The target was ribose-5-phosphate isomerase B from Actinomycetes.

Target sequence (residues unprefixed): MKIAIGSDSSGHGLKDAVIAHLQESGHEVIDVGWDGAGEAEYSAHYAKQVAHLIRDEAADRGVLICGTGIGISISANKVRGIRAAVCSEPFTAKHTREHNGSQIIAFGAFVVAPEMAFAITDAFLGAEFKGGIYQERFEIIAGIEAEEARV

Starting antibody Fv (heavy chain H:, light chain L:, each numbered sequentially): VH: EVQLVQSGAEVKKPGASVKVSCKASGYTFDIQLIHWVRQAPGQGLEWIGGIYPQIGNTKYRQKFQGRVTMTADTSTSTVYMELSSLRSEDTAVYYCARVPDYYKVRTDHKALYVWGQGTLVTVSS VL: DVQVTQSPSSLSASVGDRVTITCRSSQSTNNPFRYVDLSWYLHKPGKAPQLLIYEISNRASGVPDRFSGSGSGTDFTLTISSLQPEDFATYYCMQYSGGLVTFGQGTKVEIK

Predicted starting complex, target first:
Amino acid sequence: MKIAIGSDSSGHGLKDAVIAHLQESGHEVIDVGWDGAGEAEYSAHYAKQVAHLIRDEAADRGVLICGTGIGISISANKVRGIRAAVCSEPFTAKHTREHNGSQIIAFGAFVVAPEMAFAITDAFLGAEFKGGIYQERFEIIAGIEAEEARV
Amino acid sequence: EVQLVQSGAEVKKPGASVKVSCKASGYTFDIQLIHWVRQAPGQGLEWIGGIYPQIGNTKYRQKFQGRVTMTADTSTSTVYMELSSLRSEDTAVYYCARVPDYYKVRTDHKALYVWGQGTLVTVSS
Amino acid sequence: DVQVTQSPSSLSASVGDRVTITCRSSQSTNNPFRYVDLSWYLHKPGKAPQLLIYEISNRASGVPDRFSGSGSGTDFTLTISSLQPEDFATYYCMQYSGGLVTFGQGTKVEIK
Repeated sequence: MKIAIGSDSSGHGLKDAVIAHLQESGHEVIDVGWDGAGEAEYSAHYAKQVAHLIRDEAADRGVLICGTGIGISISANKVRGIRAAVCSEPFTAKHTREHNGSQIIAFGAFVVAPEMAFAITDAFLGAEFKGGIYQERFEIIAGIEAEEARV
Repeated sequence: EVQLVQSGAEVKKPGASVKVSCKASGYTFDIQLIHWVRQAPGQGLEWIGGIYPQIGNTKYRQKFQGRVTMTADTSTSTVYMELSSLRSEDTAVYYCARVPDYYKVRTDHKALYVWGQGTLVTVSS
Repeated sequence: DVQVTQSPSSLSASVGDRVTITCRSSQSTNNPFRYVDLSWYLHKPGKAPQLLIYEISNRASGVPDRFSGSGSGTDFTLTISSLQPEDFATYYCMQYSGGLVTFGQGTKVEIK
């Protein structure tokens, strides 16, 4: 699976650990986060980069990391057609994919240790959108997004 | 101001290859695709493909898969489109194009806002 | 394989006329993982194409307000409310989806 990953300076170390884990699991990783050189951009910059790779279908799923995961997730959700969720344990990571059709998960380097980040990521990547009644719920959400974009 | 400046016109024989350059100025390359579009005489606009300059990944229209190669040189802010096994129907004006600067939230649309001046490629025996 | 069909392929009109061009996509998406954008371009011989409308209905910077876009689902419309001499050109719709671009075949607008 192709995975786009991004982080600001706060998430840099955990991003590198997650990349190594994903590569060991046989995934192709596209790293668009801060590379450790120079000044990092604001977290919204990296959120937008991952979100566009997902929307372009250049990557299958995304992972975003900052201090808490919250701001970077909110930023990704401002890109049209993107659903990102902050997850600090594997139950919500699986659930957000299965029920909400999320394309991106986020978590915080101040919140989760590397082993938990691996568990969260594995749960998300091992899950698929269930369709059926969840398709109907998704269409309501998409309708809200479309209506607000017209104003 | 953002500009895309393309290499000059080319004349090629059937079976040859052509490589067209597109140099960006007025911005640093970002993650967004740089697209290539052509128009043959008497025909409409046709998308060929695109490249993500910072990461080198490409997307090609299926019709061109196997004949087109797109590359980027980020140090010179230049992208290239190479089309091989040329035929007379490849005679066209070739354009590079991009979306607006993505650093603003309102600039996340995928319409082609900035266009190069075009490069005429003539394939004749 | 997305197909994008414009109608009509050509039309003749006089200065001041209201002109309507339609664009139809072969696919309506209900896929939660797919984003679709539709845009309109003006193209004159010897010049690069010019963006008129993006995201169905938003005018690009510097585009006169006589140009408007509308539509949803698979059906989209470009309207020129009062045709001007500089508007005689070929018009294209373009669908973006999944990192892929598809142009309509074009609509040539000619002076009557």

All structures and outcomes here were predicted by a model, not measured, and real binding may differ.

## Candidate 1

H:Y52H and L:F33I replaced two aromatics. H:Y52, in CDR-H2, lay against L53, D56 and A58 and hydrogen-bonded to D56; L:F33, in CDR-L1, sat among R97, G101, Q103 and F129. The predicted result was a large setback, leaving the starting design as the template. The model could not place this binder reliably, so contacts offered no explanation.

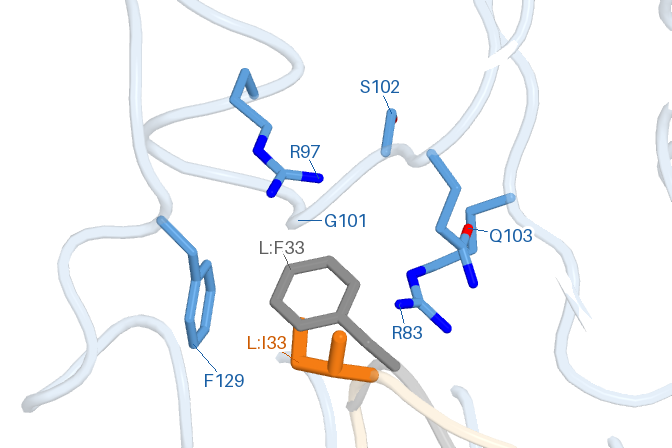
L:F33I near R97, G101, Q103 and F129, with the old side chain gray, the new one orange and target residues blue. Here and below, any dashes link polar atoms that lie close in one sampled model; the text goes by what most predictions agree on, which may be fewer bonds.

## Candidate 2

H:K110S shortened a CDR-H3 lysine that packed against and hydrogen-bonded to H52, formed a salt bridge with D56 and lay close to R55. The binder bearing it far outperformed the template in the prediction and replaced it. Serine only grazed R55, while H:D108 traded a backbone hydrogen bond to R55 for a hydrogen bond to H52. Relieving repulsion from R55 probably outweighed the lost salt bridge.

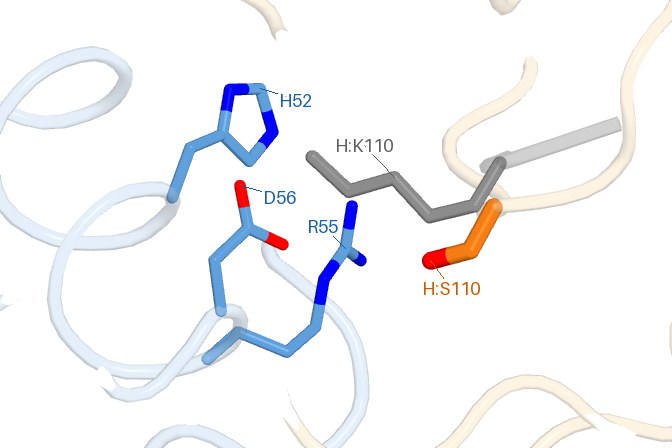
H:K110S beside H52, R55 and D56.

## Candidate 3

L:Y35A replaced a tyrosine resting on R55 and R80, and L:E55A a CDR-L2 glutamate salt-bridged to R80. Together they appeared to impair predicted binding severely. Both alanines hardly reached the target, which suggested that the R80 loop needed more side-chain coverage.

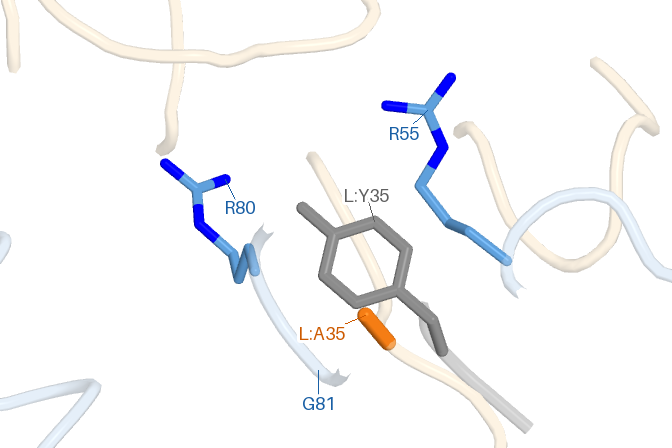
L:Y35A beside R55, R80 and G81.

## Candidate 4

L:R34N changed the arginine paired with E57, and L:Y96W the CDR-L3 tyrosine hydrogen-bonded to D56. This candidate fell far below the template in modelled binding. No reliable pose emerged, so lost charge pairing and added bulk remained only guesses at the cause.

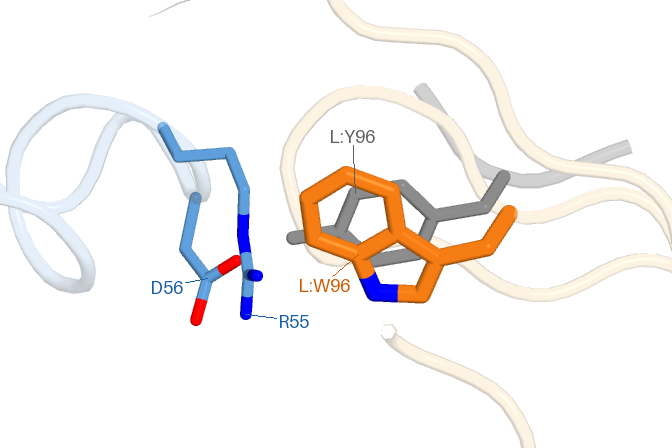
L:Y96W near R55 and D56.

## Candidate 5

L:P32S replaced a proline that touched F129, Q135 and F138 and made a backbone hydrogen bond to R83; L:Y96F removed the hydroxyl bonded to D56. The computed outcome was a setback. Serine kept only F138, and phenylalanine rested on D56 without a hydrogen bond. Neighboring L:N30 and L:F33 lost contacts too, so an unseated CDR-L1 may have contributed.

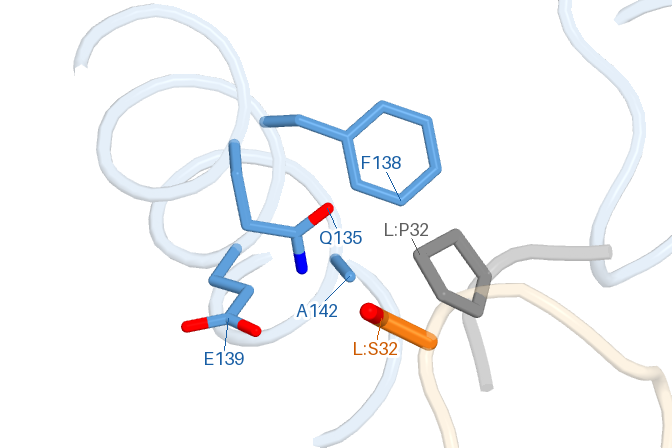
L:P32S near Q135 and F138, with the old binder laid onto the new pose.

## Candidate 6

H:F29K in CDR-H1 and L:N31D in CDR-L1 put charges at positions with no consistent target contact. The binder bearing them was predicted to outperform the template, and both were carried forward. The lysine formed a salt bridge with E41, while the aspartate still made no steady contact. That ion pair was the likelier source of the gain, though neither mutation was tested alone.

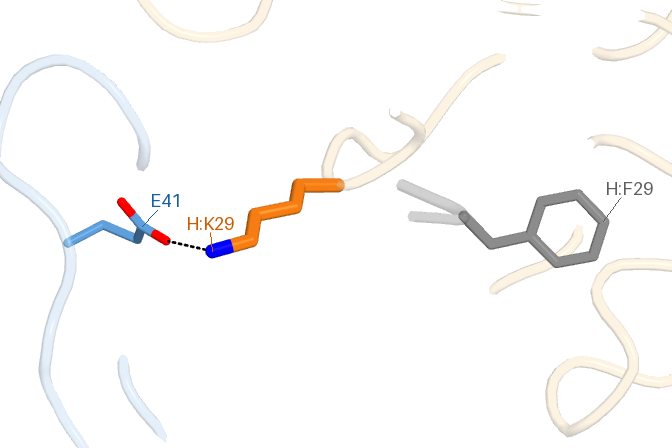
H:F29K near E41, with the old binder laid onto the new pose.

## Candidate 7

H:Y52R changed the tyrosine contacting H52, L53, D56 and A58; H:Y103G changed a CDR-H3 tyrosine that lay on E41 and H45 and hydrogen-bonded to E41. The pair appeared to weaken modelled binding greatly. Arginine gained a salt bridge to D56 but lost H52 and A58. Glycine made no lasting contact, and adjacent H:Y102 lost its backbone bond to K48, perhaps because the loop became more flexible.

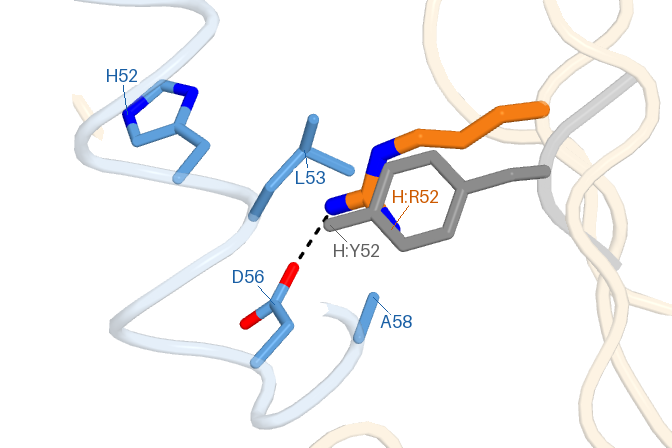
H:Y52R among H52, L53, D56 and A58.

## Candidate 8

H:S110K put lysine back where serine only brushed R55. This binder fell short of the template in predicted binding. Lysine regained its bonds to H52 and D56, but again sat near R55, and H:D108 lost its hydrogen bond to H52. The reversal supported the inference that lysine cost more here, through repulsion or competition for H52, than its contacts returned.

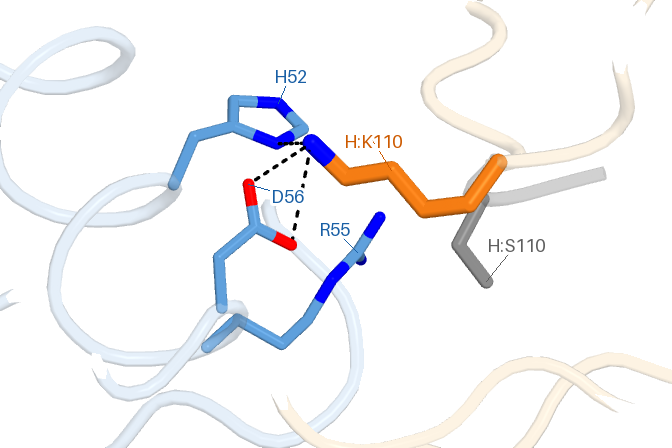
H:S110K beside H52, R55 and D56.

## Candidate 9

H:L33F enlarged a CDR-H1 leucine touching D56, and L:F33N put a small amide in place of the ring among R97, G101, Q103 and F129. The prediction amounted to a setback. H:F33 still touched D56, whereas L:N33 merely skimmed F129. Lost light-chain packing was therefore the more probable cause.

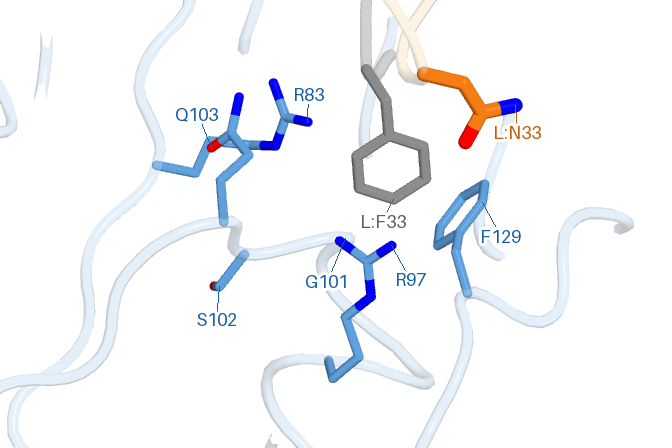
L:F33N near R97, G101, Q103 and F129.

## Candidate 10

H:I31L altered an isoleucine touching V32 and Q49, and L:E55T the glutamate paired with R80. The binder bearing them performed like the template in the model and was not adopted. Leucine kept Q49 and exchanged V32 for L53. Threonine still packed against R80, which gained a hydrogen bond from L:Y35. The salt bridge thus seemed dispensable, at least in this combination.

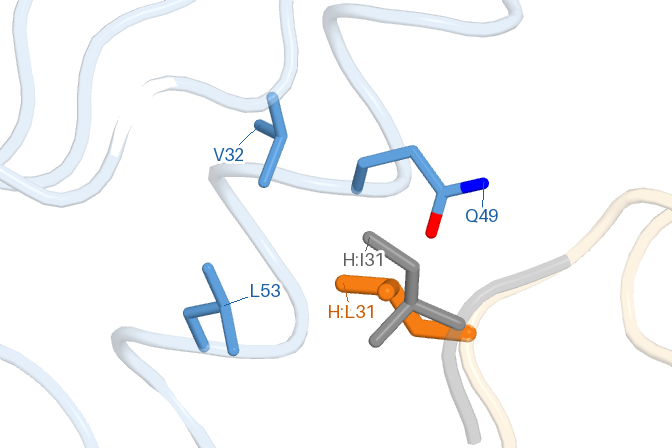
H:I31L near V32, Q49 and L53.

## Candidate 11

L:P32L replaced the proline contacting R83, F129 and F138, and L:G98H a CDR-L3 glycine lightly touching R55, D56 and E57. These mutations appeared to impair computed binding. Histidine settled against E57, while leucine lay on F138, E139 and A142 without the R83 backbone bond. L:F33 lost R97 and G101, again suggesting that the rigid proline helped position its aromatic neighbor.

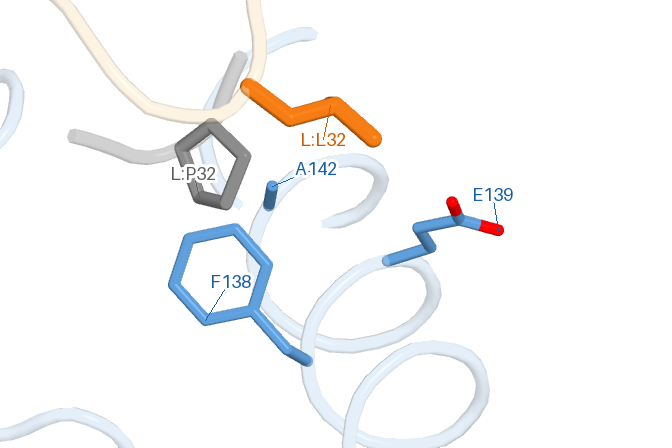
L:P32L near F138, E139 and A142, with the old binder laid onto the new pose.

## Candidate 12

H:L33F, at the leucine touching D56, was now paired with H:V99A, at a CDR-H3 valine with no stable target contact. This candidate surpassed the template in predicted binding and took its place. Phenylalanine kept D56, alanine stayed off the target, and H:N57 picked up A58. These contacts explained little, since the A58 contact had also appeared in candidates that brought no gain. Better packing within the heavy chain was one possibility.

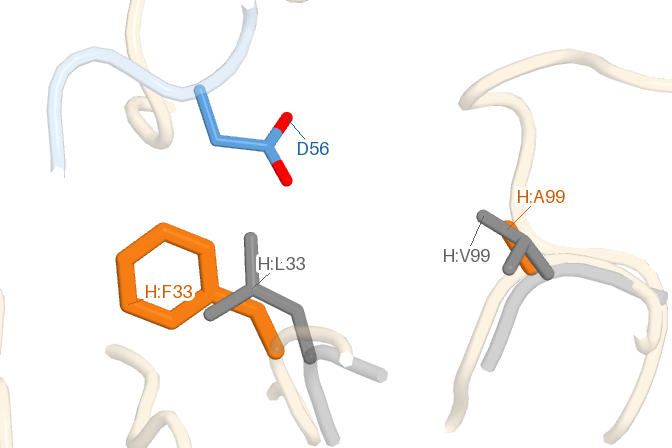
H:L33F and H:V99A with the target's D56.

## Candidate 13

L:F33R put a charge in place of the ring among R97, G101, Q103 and F129; L:Y35F took the hydroxyl from the tyrosine on R55 and R80. The modelled result was a setback. L:F35 retained both partners, but L:R33 left its site and only grazed Q135 and F138. That site, bordered by R97, probably suited a neutral ring better than another positive charge.

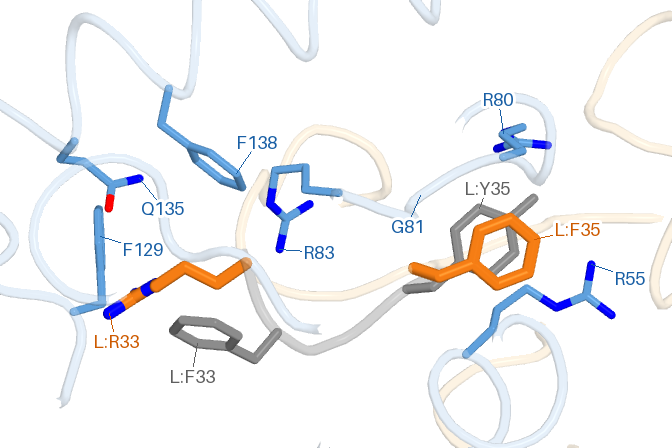
L:F33R and L:Y35F with R55, R80, F129, Q135 and F138.

## Candidate 14

H:Y52Q replaced the tyrosine over L53, D56 and A58, and L:R34L the arginine salt-bridged to E57. The binder bearing them was predicted to underperform the template. Glutamine preserved the D56 hydrogen bond but not the packing, leucine scarcely reached E57, and L:G99 lost its backbone bond to D56. The missing ring, the missing ion pair or both could have been responsible.

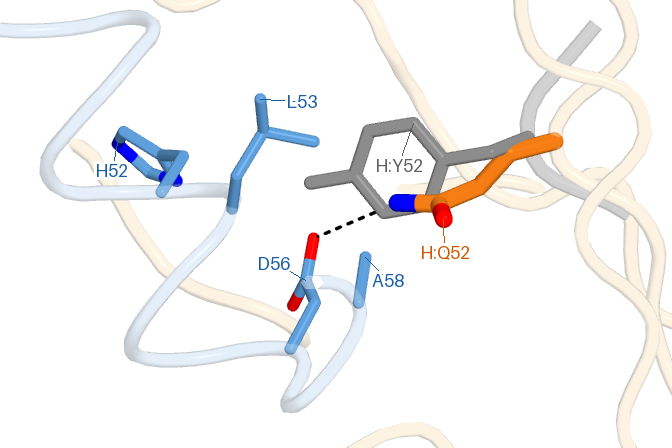
H:Y52Q among H52, L53, D56 and A58.

## Candidate 15

H:Y102S shortened a CDR-H3 tyrosine lying along K48, Q49 and H52; L:G99K added a side chain where binder and D56 backbones were hydrogen-bonded. The combination appeared to reduce predicted binding. Serine kept only the backbone bond to K48, and lysine touched E57 but lost the D56 bond. Uncovering the target helix and disturbing the close approach of CDR-L3 were both plausible costs.

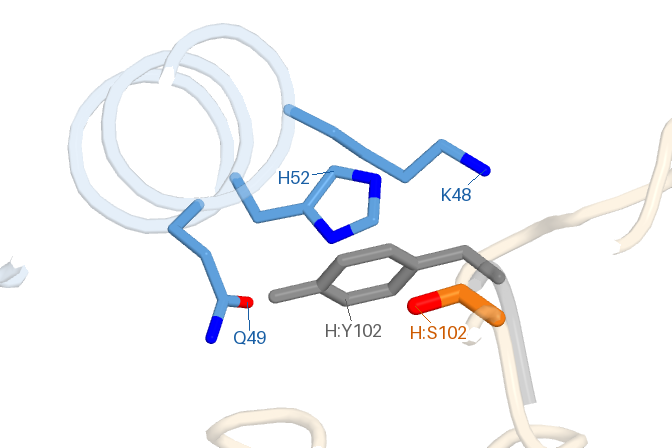
H:Y102S beside K48, Q49 and H52.

## Candidate 16

H:Y52F removed the hydroxyl from the tyrosine bonded to D56, and L:E55Q neutralized the glutamate paired with R80. This binder trailed the template by a wide margin in computed binding. Phenylalanine still touched D56 and A58 but lost the hydrogen bond and L53, while glutamine hydrogen-bonded to R80. Because candidate 10 had tolerated losing the R80 salt bridge, the hydroxyl was the stronger suspect, though its effect was not isolated.

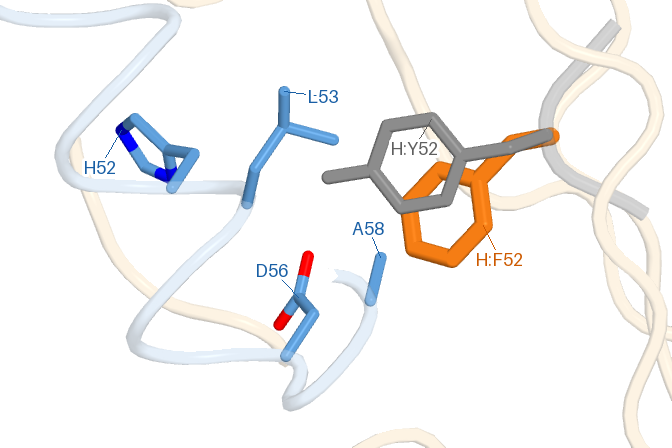
H:Y52F among H52, L53, D56 and A58.

## What the predictions favored

The best design was candidate 12, carrying H:F29K, H:L33F, H:V99A, H:K110S and L:N31D. It was predicted to bind far better than the starting Fv, with a confidently modelled interface.

Final sequences: VH: EVQLVQSGAEVKKPGASVKVSCKASGYTKDIQFIHWVRQAPGQGLEWIGGIYPQIGNTKYRQKFQGRVTMTADTSTSTVYMELSSLRSEDTAVYYCARAPDYYKVRTDHSALYVWGQGTLVTVSS VL: DVQVTQSPSSLSASVGDRVTITCRSSQSTNDPFRYVDLSWYLHKPGKAPQLLIYEISNRASGVPDRFSGSGSGTDFTLTISSLQPEDFATYYCMQYSGGLVTFGQGTKVEIK

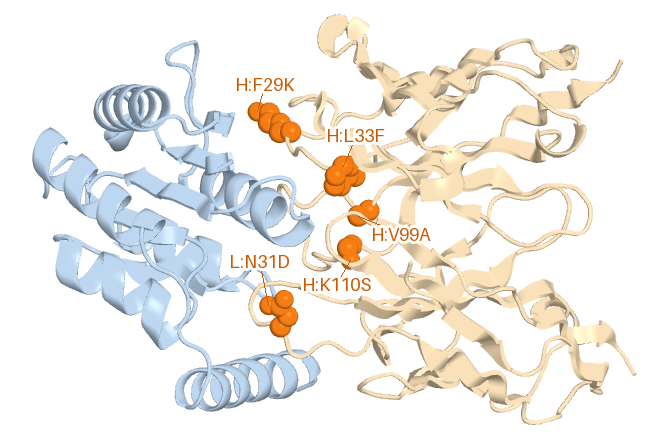
The final complex, with the target pale blue, the binder pale orange and the mutated side chains as orange spheres.

The clearest predicted preference, tested alone in both directions, was for a small neutral serine over lysine at H:110, beside R55 and its acidic partner H:D108. The other preferences were inferred from paired mutations and were less certain.

Around D56 and E57, the predictions favored tyrosines at H:52 and L:96 as hydrogen-bond donors, glycine at L:99 for backbone pairing, and arginine at L:34 for a salt bridge. From E41 to H52 they favored the rings of H:Y102 and H:Y103, with lysine at H:29 reaching E41. Near F129 and F138 they favored proline at L:32 followed by phenylalanine at L:33. R80 seemed best covered by an aromatic at L:35, with glutamate or possibly threonine at L:55. H:F33 and H:A99 helped as a pair, for unclear reasons.

The predictions argued against crowding R55 with positive charge, stripping the hydroxyls that met D56, or exchanging the interface rings and the CDR-L1 proline for small or flexible residues.